The target is a bacterial dTTP/UTP pyrophosphatase, an enzyme that hydrolyzes these nucleoside triphosphates. The site combines an arginine-bearing helix, a neighboring patch of hydrophobic and aromatic side chains, and several loops. The binder is a helical miniprotein of 63 residues. All structures here are modeled, so every effect on binding is a prediction rather than a measurement.

Target sequence: MFILASASPRRRALLRQIGARFVSITPAVDEVKDAERPRDAVICNALMKARKVAEEYPEHAVLGADTAVVLNGQSFGKPKDAAEARYMLAQLEGRQHTVLTGIAWIVDGREYTDAAETIVRFAPMTEAEIAAYVALGEPMGKAGAYAIQGRAAIYIEEMHGSFSNVVGLPLHAVATLARKAGITMEGGDESA

Starting binder: MSKKEFFKYLIKMAEVDDKFIERHGPYSAEGDKEWAEMQEDLDKVRKSKSKEEAKAFLKKYKQ

Co-folded model of the target and the binder:
Amino acid sequence: MFILASASPRRRALLRQIGARFVSITPAVDEVKDAERPRDAVICNALMKARKVAEEYPEHAVLGADTAVVLNGQSFGKPKDAAEARYMLAQLEGRQHTVLTGIAWIVDGREYTDAAETIVRFAPMTEAEIAAYVALGEPMGKAGAYAIQGRAAIYIEEMHGSFSNVVGLPLHAVATLARKAGITMEGGDESA
Amino acid sequence: MSKKEFFKYLIKMAEVDDKFIERHGPYSAEGDKEWAEMQEDLDKVRKSKSKEEAKAFLKKYKQ
């Protein structure tokens, strides 16, 4: 049984969905944003979150993750309020952006990291459509102010990469890295 | 409470969350709300110096 070092409802849901056996602990860390080196930033944040929990529970494998939405050298985190959510969507609508998730496994003091990249293309959205979407509340708590698994789906023209990455956790990359680290997630084989 | 004792409550949270996902699906606002509430309750257990919060947590999530 491993520890998910994340407060994200979507990450825990993705892991439950595949039958992974884990507990969740919210790490107390400050995120770092770096639009020039966004891949390095998400890896660093994922590792920082995993380290925080591993210090307390060194006997357990720990998974950390961090997600950034990147467009034109700008990194978009979680909006502070509805106004910031509208601003983010106004930048993303009608354009292609990158979703980057850093992942970190820590087991027996050994650290393993990777990142996943997915390209997402937004349909054009009018100001009224953005305002209506933000009024639903769906943008809050989500990098880039949208949820591809939610009502924003009608505005996603296409994606190239991993759906689970866009939701918040690249399950294939997580499982691949777990295998390299000798971590059994136990989900698929023992969930019956 | 010790880290090992607290881990038993983390396991209980995991078991209950499986039921939230089964009932609501993985992407519902209702399941997310129930999970967030359980996280807050568990945080009180971790920070409490008395056993009252732990007993309340177990009673609330016993089924």

Initially, the binder's first helix rests Phe7, Leu10 and Ile11 on the hydrophobic patch and pairs Asp17 and Asp18 with target arginines. Its second helix presents Asp32 and Trp35 near target Pro9 and Arg12. This design is the first incumbent, the best so far, against which a variant is judged.

## Variant 1: Gly31Gln

With Gly31Gln, in the second helix, the binder is predicted to grip the target far worse. The glycine backbone hydrogen-bonds to target Arg12, whereas glutamine only grazes target Glu138. The binder shifts and its Asp32 also loses Arg12, suggesting that the original pose has little room for a side chain here.

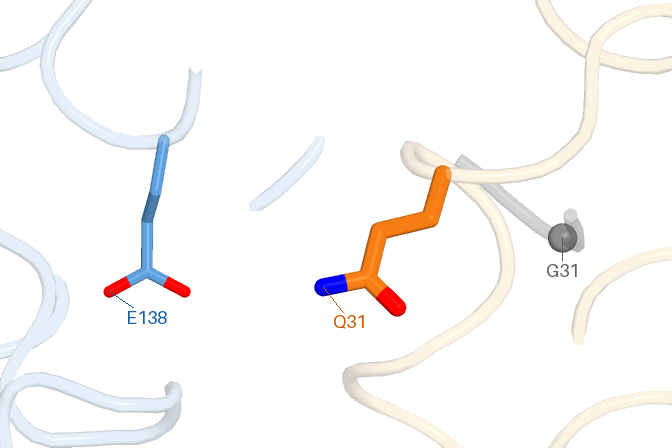
Gly31Gln near target Glu138, with the old side chain in gray, the new in orange and target residues in blue. Dashes in these pictures mark polar contacts in a single prediction; a bond that most other predictions lack is treated as absent in the text.

## Variant 2: Gln39Ser

Gln39Ser, further along that helix, is predicted to weaken affinity. Glutamine brushes target Ala7, Ser24 and Thr26, while the shorter serine makes no lasting contact. Binder Trp35 trades target Ala7 and Ser8 for Ser24, so the glutamine may help seat this ring.

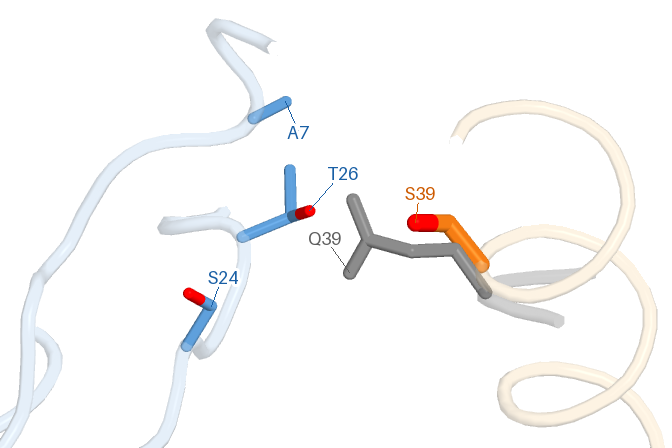
Gln39Ser with target Ala7, Ser24 and Thr26.

## Variant 3: Asp32Ser

For Asp32Ser, predicted binding is much lower. Aspartate lies against target Pro9 and forms a salt bridge with Arg12, and serine keeps neither contact. A short, neutral hydroxyl is probably a poor substitute for a carboxylate facing arginine.

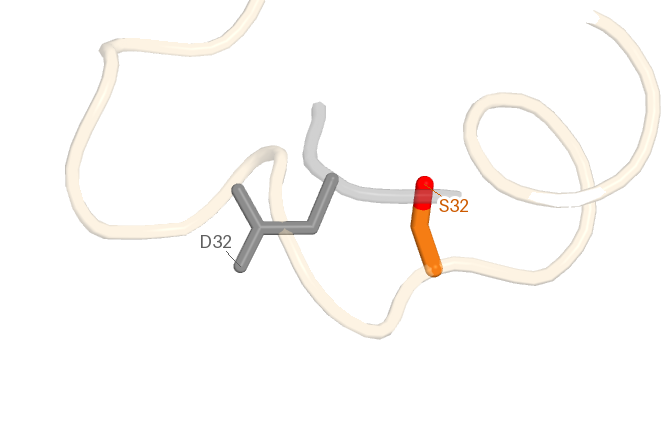
Asp32Ser, with no target residue near enough to draw.

## Variant 4: Ile11Leu and Asp18Ser

With Ile11Leu and Asp18Ser, both in the first helix, the modeled grip is far worse. Leucine keeps target Met1 and adds Val23, while serine touches target Arg16 without the former salt bridge. Binder Gly31 also loses its hydrogen bond to Arg12. The missing charge is a plausible cause, but the mutations are not tested separately.

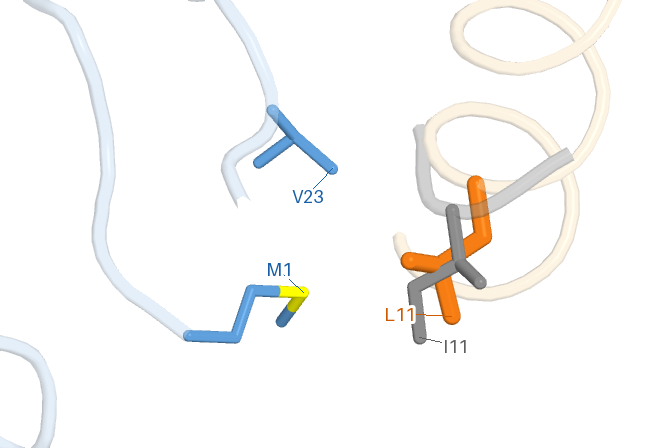
Ile11Leu with target Met1 and Val23.

## Variant 5: Lys3Val and Pro26Asn

Lys3Val and Pro26Asn together are predicted to weaken affinity greatly. In the incumbent, Lys3 of the first helix lies against target Glu56 and Tyr57, and Pro26 in the following loop skims target Ala13 and Gln17. The variant has no reliable modeled placement, so contacts cannot show whether lysine's reach or proline's rigidity matters.

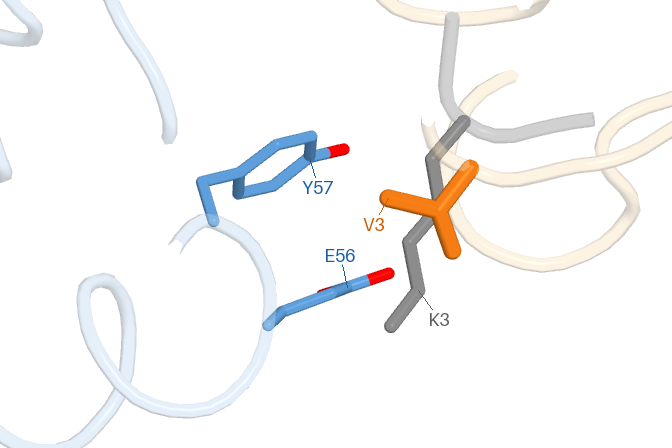
Lys3Val with target Glu56 and Tyr57.

## Variant 6: Asp32Gln

For Asp32Gln, computed binding is much lower. The neutral amide holds neither target Pro9 nor Arg12, and as the binder moves, its Gly31 loses Arg12 too. As with serine, polarity alone seems unable to replace the charge.

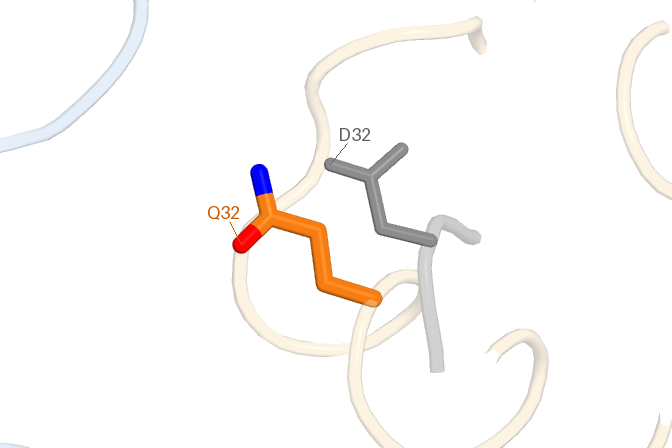
Asp32Gln, with no target residue within drawing range.

## Variant 7: Phe7Gln and Pro26Ile

With Phe7Gln and Pro26Ile, the binder is expected to hold far less well. Phe7 nestles among target Ile3, Val23, Tyr57 and His60, while Pro26 sits at the interface's edge. No dependable pose emerges. A polar amide probably suits that patch poorly, although the loop mutation may contribute.

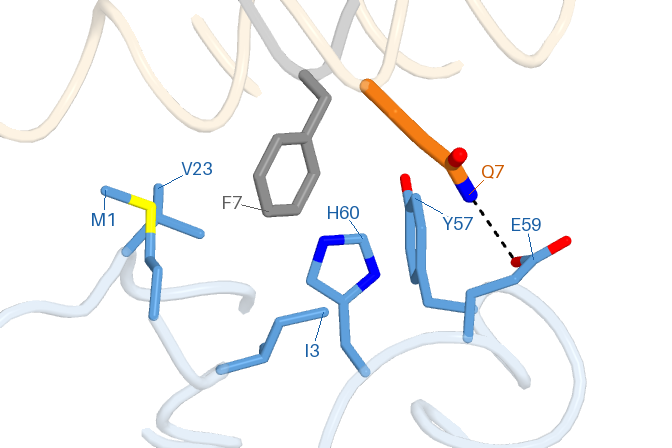
Phe7Gln with target Ile3, Val23, Tyr57 and His60.

## Variant 8: Asp32Ile

Asp32Ile sharply weakens predicted affinity. The binder's placement becomes uncertain, leaving no new contacts to interpret. Isoleucine might in principle cover target Pro9, but it cannot pair with Arg12 as aspartate does.

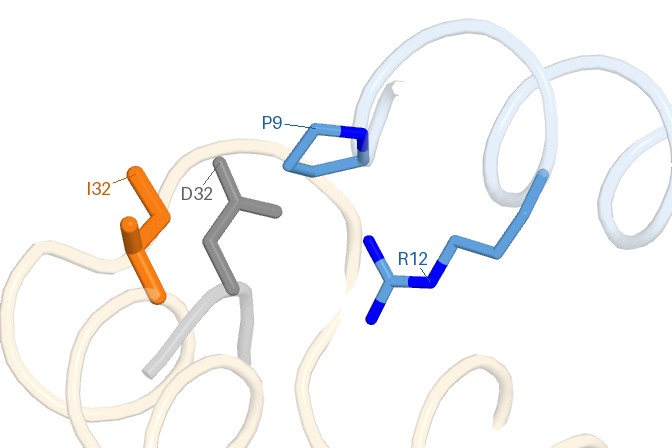
Asp32Ile laid onto the incumbent's pose, with target Pro9 and Arg12.

## Variant 9: Asp32His

For Asp32His, predicted binding is again much lower. In a shifted pose, histidine leans on target Met140 instead of Pro9 and Arg12, and binder Asp17 loses its salt bridge to Arg16. The ring's new contact apparently cannot compensate for the missing carboxylate.

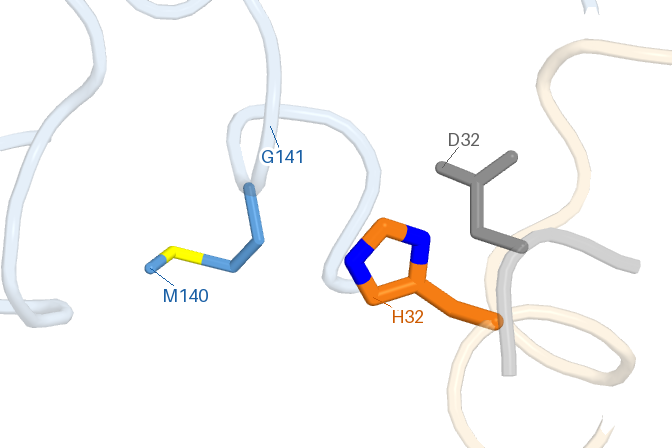
Asp32His with target Met140 and Gly141.

## Variant 10: Tyr27Glu and Asp32Val

With Tyr27Glu and Asp32Val, the predicted grip is far worse. The loop tyrosine touches target Leu14 and Gln149 and hydrogen-bonds to target Gln17. In a new pose, glutamate pairs with target Lys142 and hydrogen-bonds to Gln149, but approaches the like-charged Glu138. Valine makes no sustained contact. Removing Asp32 could suffice to explain the result, so glutamate's own effect is unknown.

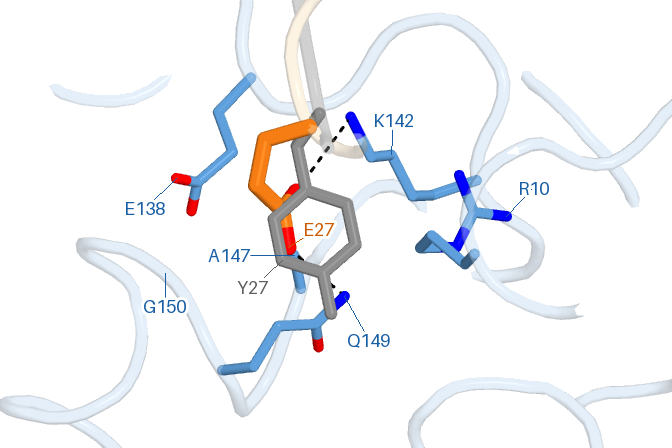
Tyr27Glu with target Glu138, Lys142 and Gln149.

## Variant 11: Asp17Gln

Asp17Gln, in the first helix, is predicted to improve affinity and gives a new incumbent. Aspartate forms salt bridges with target Arg12 and Arg16, whereas glutamine simply rests against Arg12. The binder repositions: its Asp18 now pairs with Arg12, and its Ala14 gains a backbone hydrogen bond to Arg12 and contact with target Val23. Removing one of two adjacent acids may let the helix settle more favorably.

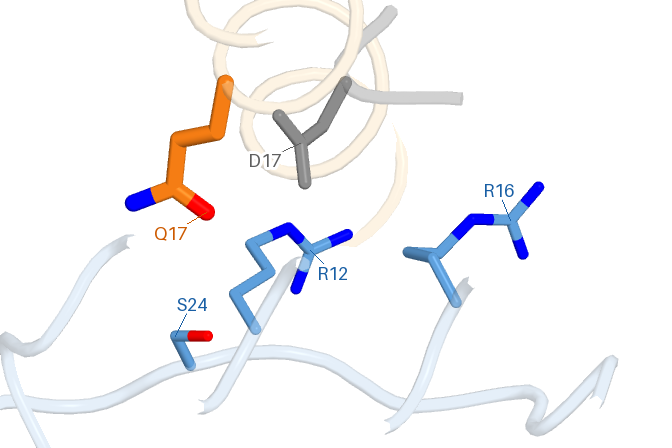
Asp17Gln with target Arg12, Arg16 and Ser24.

## Variant 12: Glu37Ala and Arg46Glu

For Glu37Ala and Arg46Glu, added to Asp17Gln, predicted binding is higher, and both carry forward. Both lie in the second helix, where position 37 has no persistent target contact before or after. Position 46 stays against target Ile25, exchanging a salt bridge with Glu56 for a hydrogen bond to Tyr57. Binder Gln39 and Asp43 gain hydrogen bonds to target Thr26. These bonds may outweigh the repulsion between Glu46 and target Glu56, though neither mutation can be credited alone.

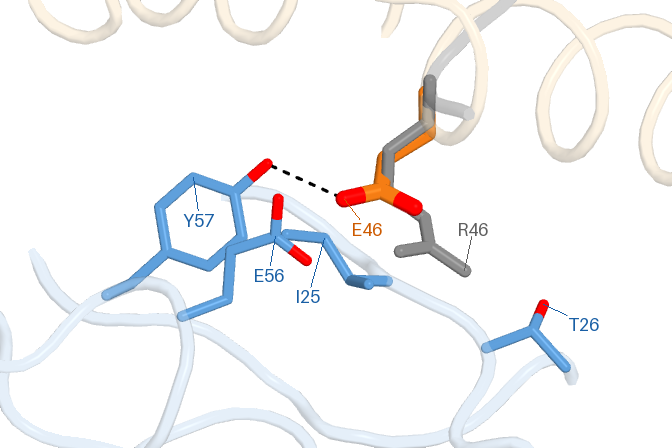
Arg46Glu with target Ile25, Thr26, Glu56 and Tyr57.

## Variant 13: Tyr27Val

With Tyr27Val, the binder is predicted to grip better, and this variant becomes the incumbent. By this stage the tyrosine only grazes target Glu138. Valine fits against target Arg10, Glu138 and Ala147, and binder Pro26 regains contact with Arg10, although Asp32 loses a salt bridge to it. The compact side chain probably lets the loop sit closer.

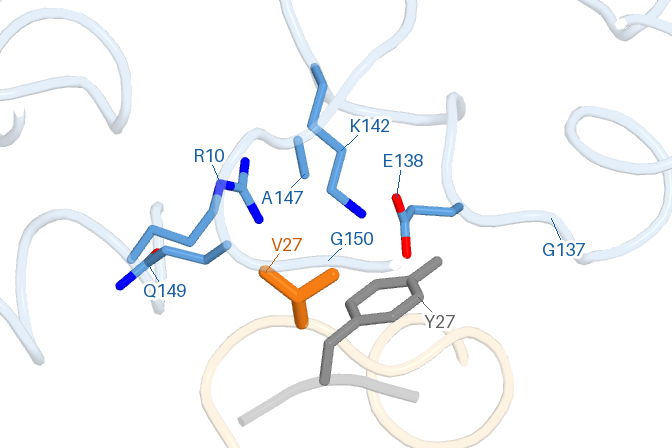
Tyr27Val with target Arg10, Glu138 and Ala147.

## Variant 14: Lys55Glu

Lys55Glu, in the third helix, leaves predicted affinity about as it is and is not kept. Neither side chain engages the target consistently, which probably explains why the charge reversal is tolerated. Binder Ile11 loses contact with target Val23 at no evident cost.

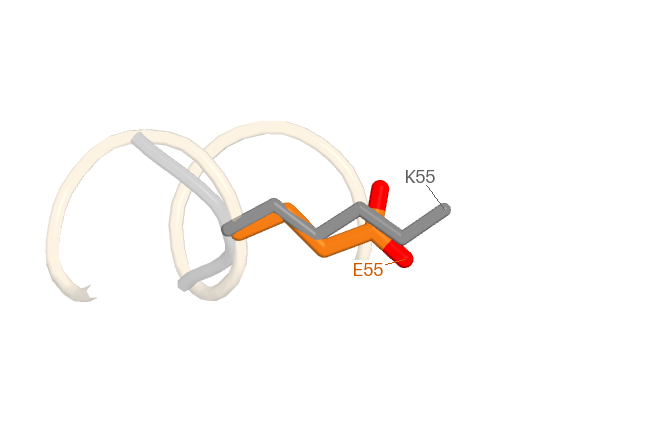
Lys55Glu, with no target residue close enough to show.

## Variant 15: Ala14Ser and Ala29Pro

For Ala14Ser and Ala29Pro, computed binding is roughly steady, so the incumbent stands. Serine retains the backbone hydrogen bond to target Arg12 and the contact with Val23, and adds a hydrogen bond to Arg12. Proline, early in the second helix, extends alanine's contact with target Gly137 to Leu136 and Glu138. The contacts do not explain why these additions bring no clear gain.

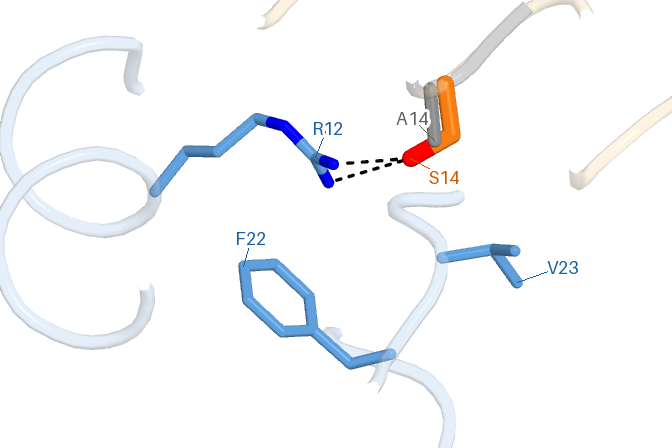
Ala14Ser with target Arg12, Phe22 and Val23.

## Variant 16: Ile11Val and Lys12Leu

With Ile11Val and Lys12Leu, the predicted grip is about the same, and neither is adopted. Valine touches target Met1 and Val23 as isoleucine does, and binder position 12 has no regular target contact in either form. The first helix appears to tolerate this pair because its packing is preserved.

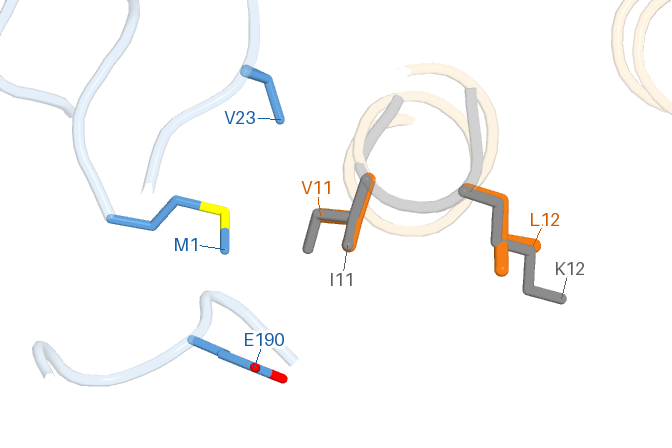
Ile11Val and Lys12Leu with target Met1, Val23 and Glu190.

## What the target wants from a binder

The best design overall is variant 13, carrying Asp17Gln, Tyr27Val, Glu37Ala and Arg46Glu. Its interface is modeled with confidence, and it is predicted to bind far better than the starting design.

Final binder: MSKKEFFKYLIKMAEVQDKFIERHGPVSAEGDKEWAAMQEDLDKVEKSKSKEEAKAFLKKYKQ

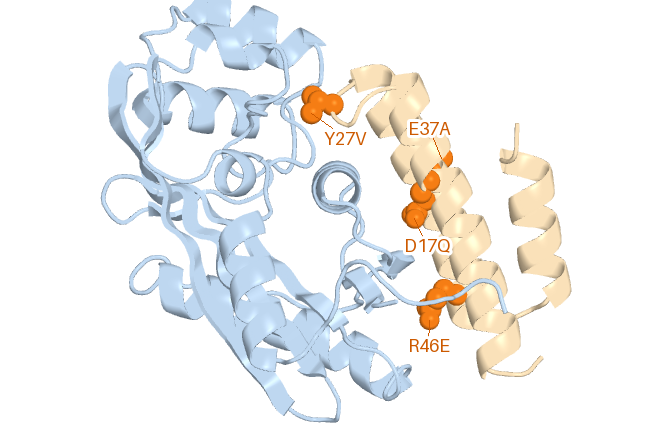
The final complex, with the target in pale blue, the binder in pale orange and the mutated side chains as orange spheres.

The predictions favor hydrophobic side chains at binder positions 7, 10 and 11, covering the patch around target Met1, Val23 and Tyr57. Beside target Arg12, they favor a small residue at 14, neutral glutamine at 17 and an acid at 18 that also reaches Arg16, with Ile21 against Pro9 and Arg12. In the loop, Pro26 and a compact valine at 27 meet target Arg10.

Along the binder's second helix, the favored design keeps Asp32, now paired with target Lys142, and Trp35, which covers Pro9 and hydrogen-bonds to the Ala7 backbone. Polar side chains at 39, 43 and 46 hydrogen-bond to target Thr26 and Tyr57, and binder Lys49 pairs with target Glu56.

The predictions argue against removing the acid at 32, placing glutamine at 31 or shortening Gln39 to serine, all tested in the starting design. Evidence against changing Lys3, Phe7, Asp18 or Pro26 is less direct, since it comes from paired mutations. They also discourage judging a design by its salt bridges alone, because each predicted improvement gives up at least one while gaining packing or hydrogen bonds.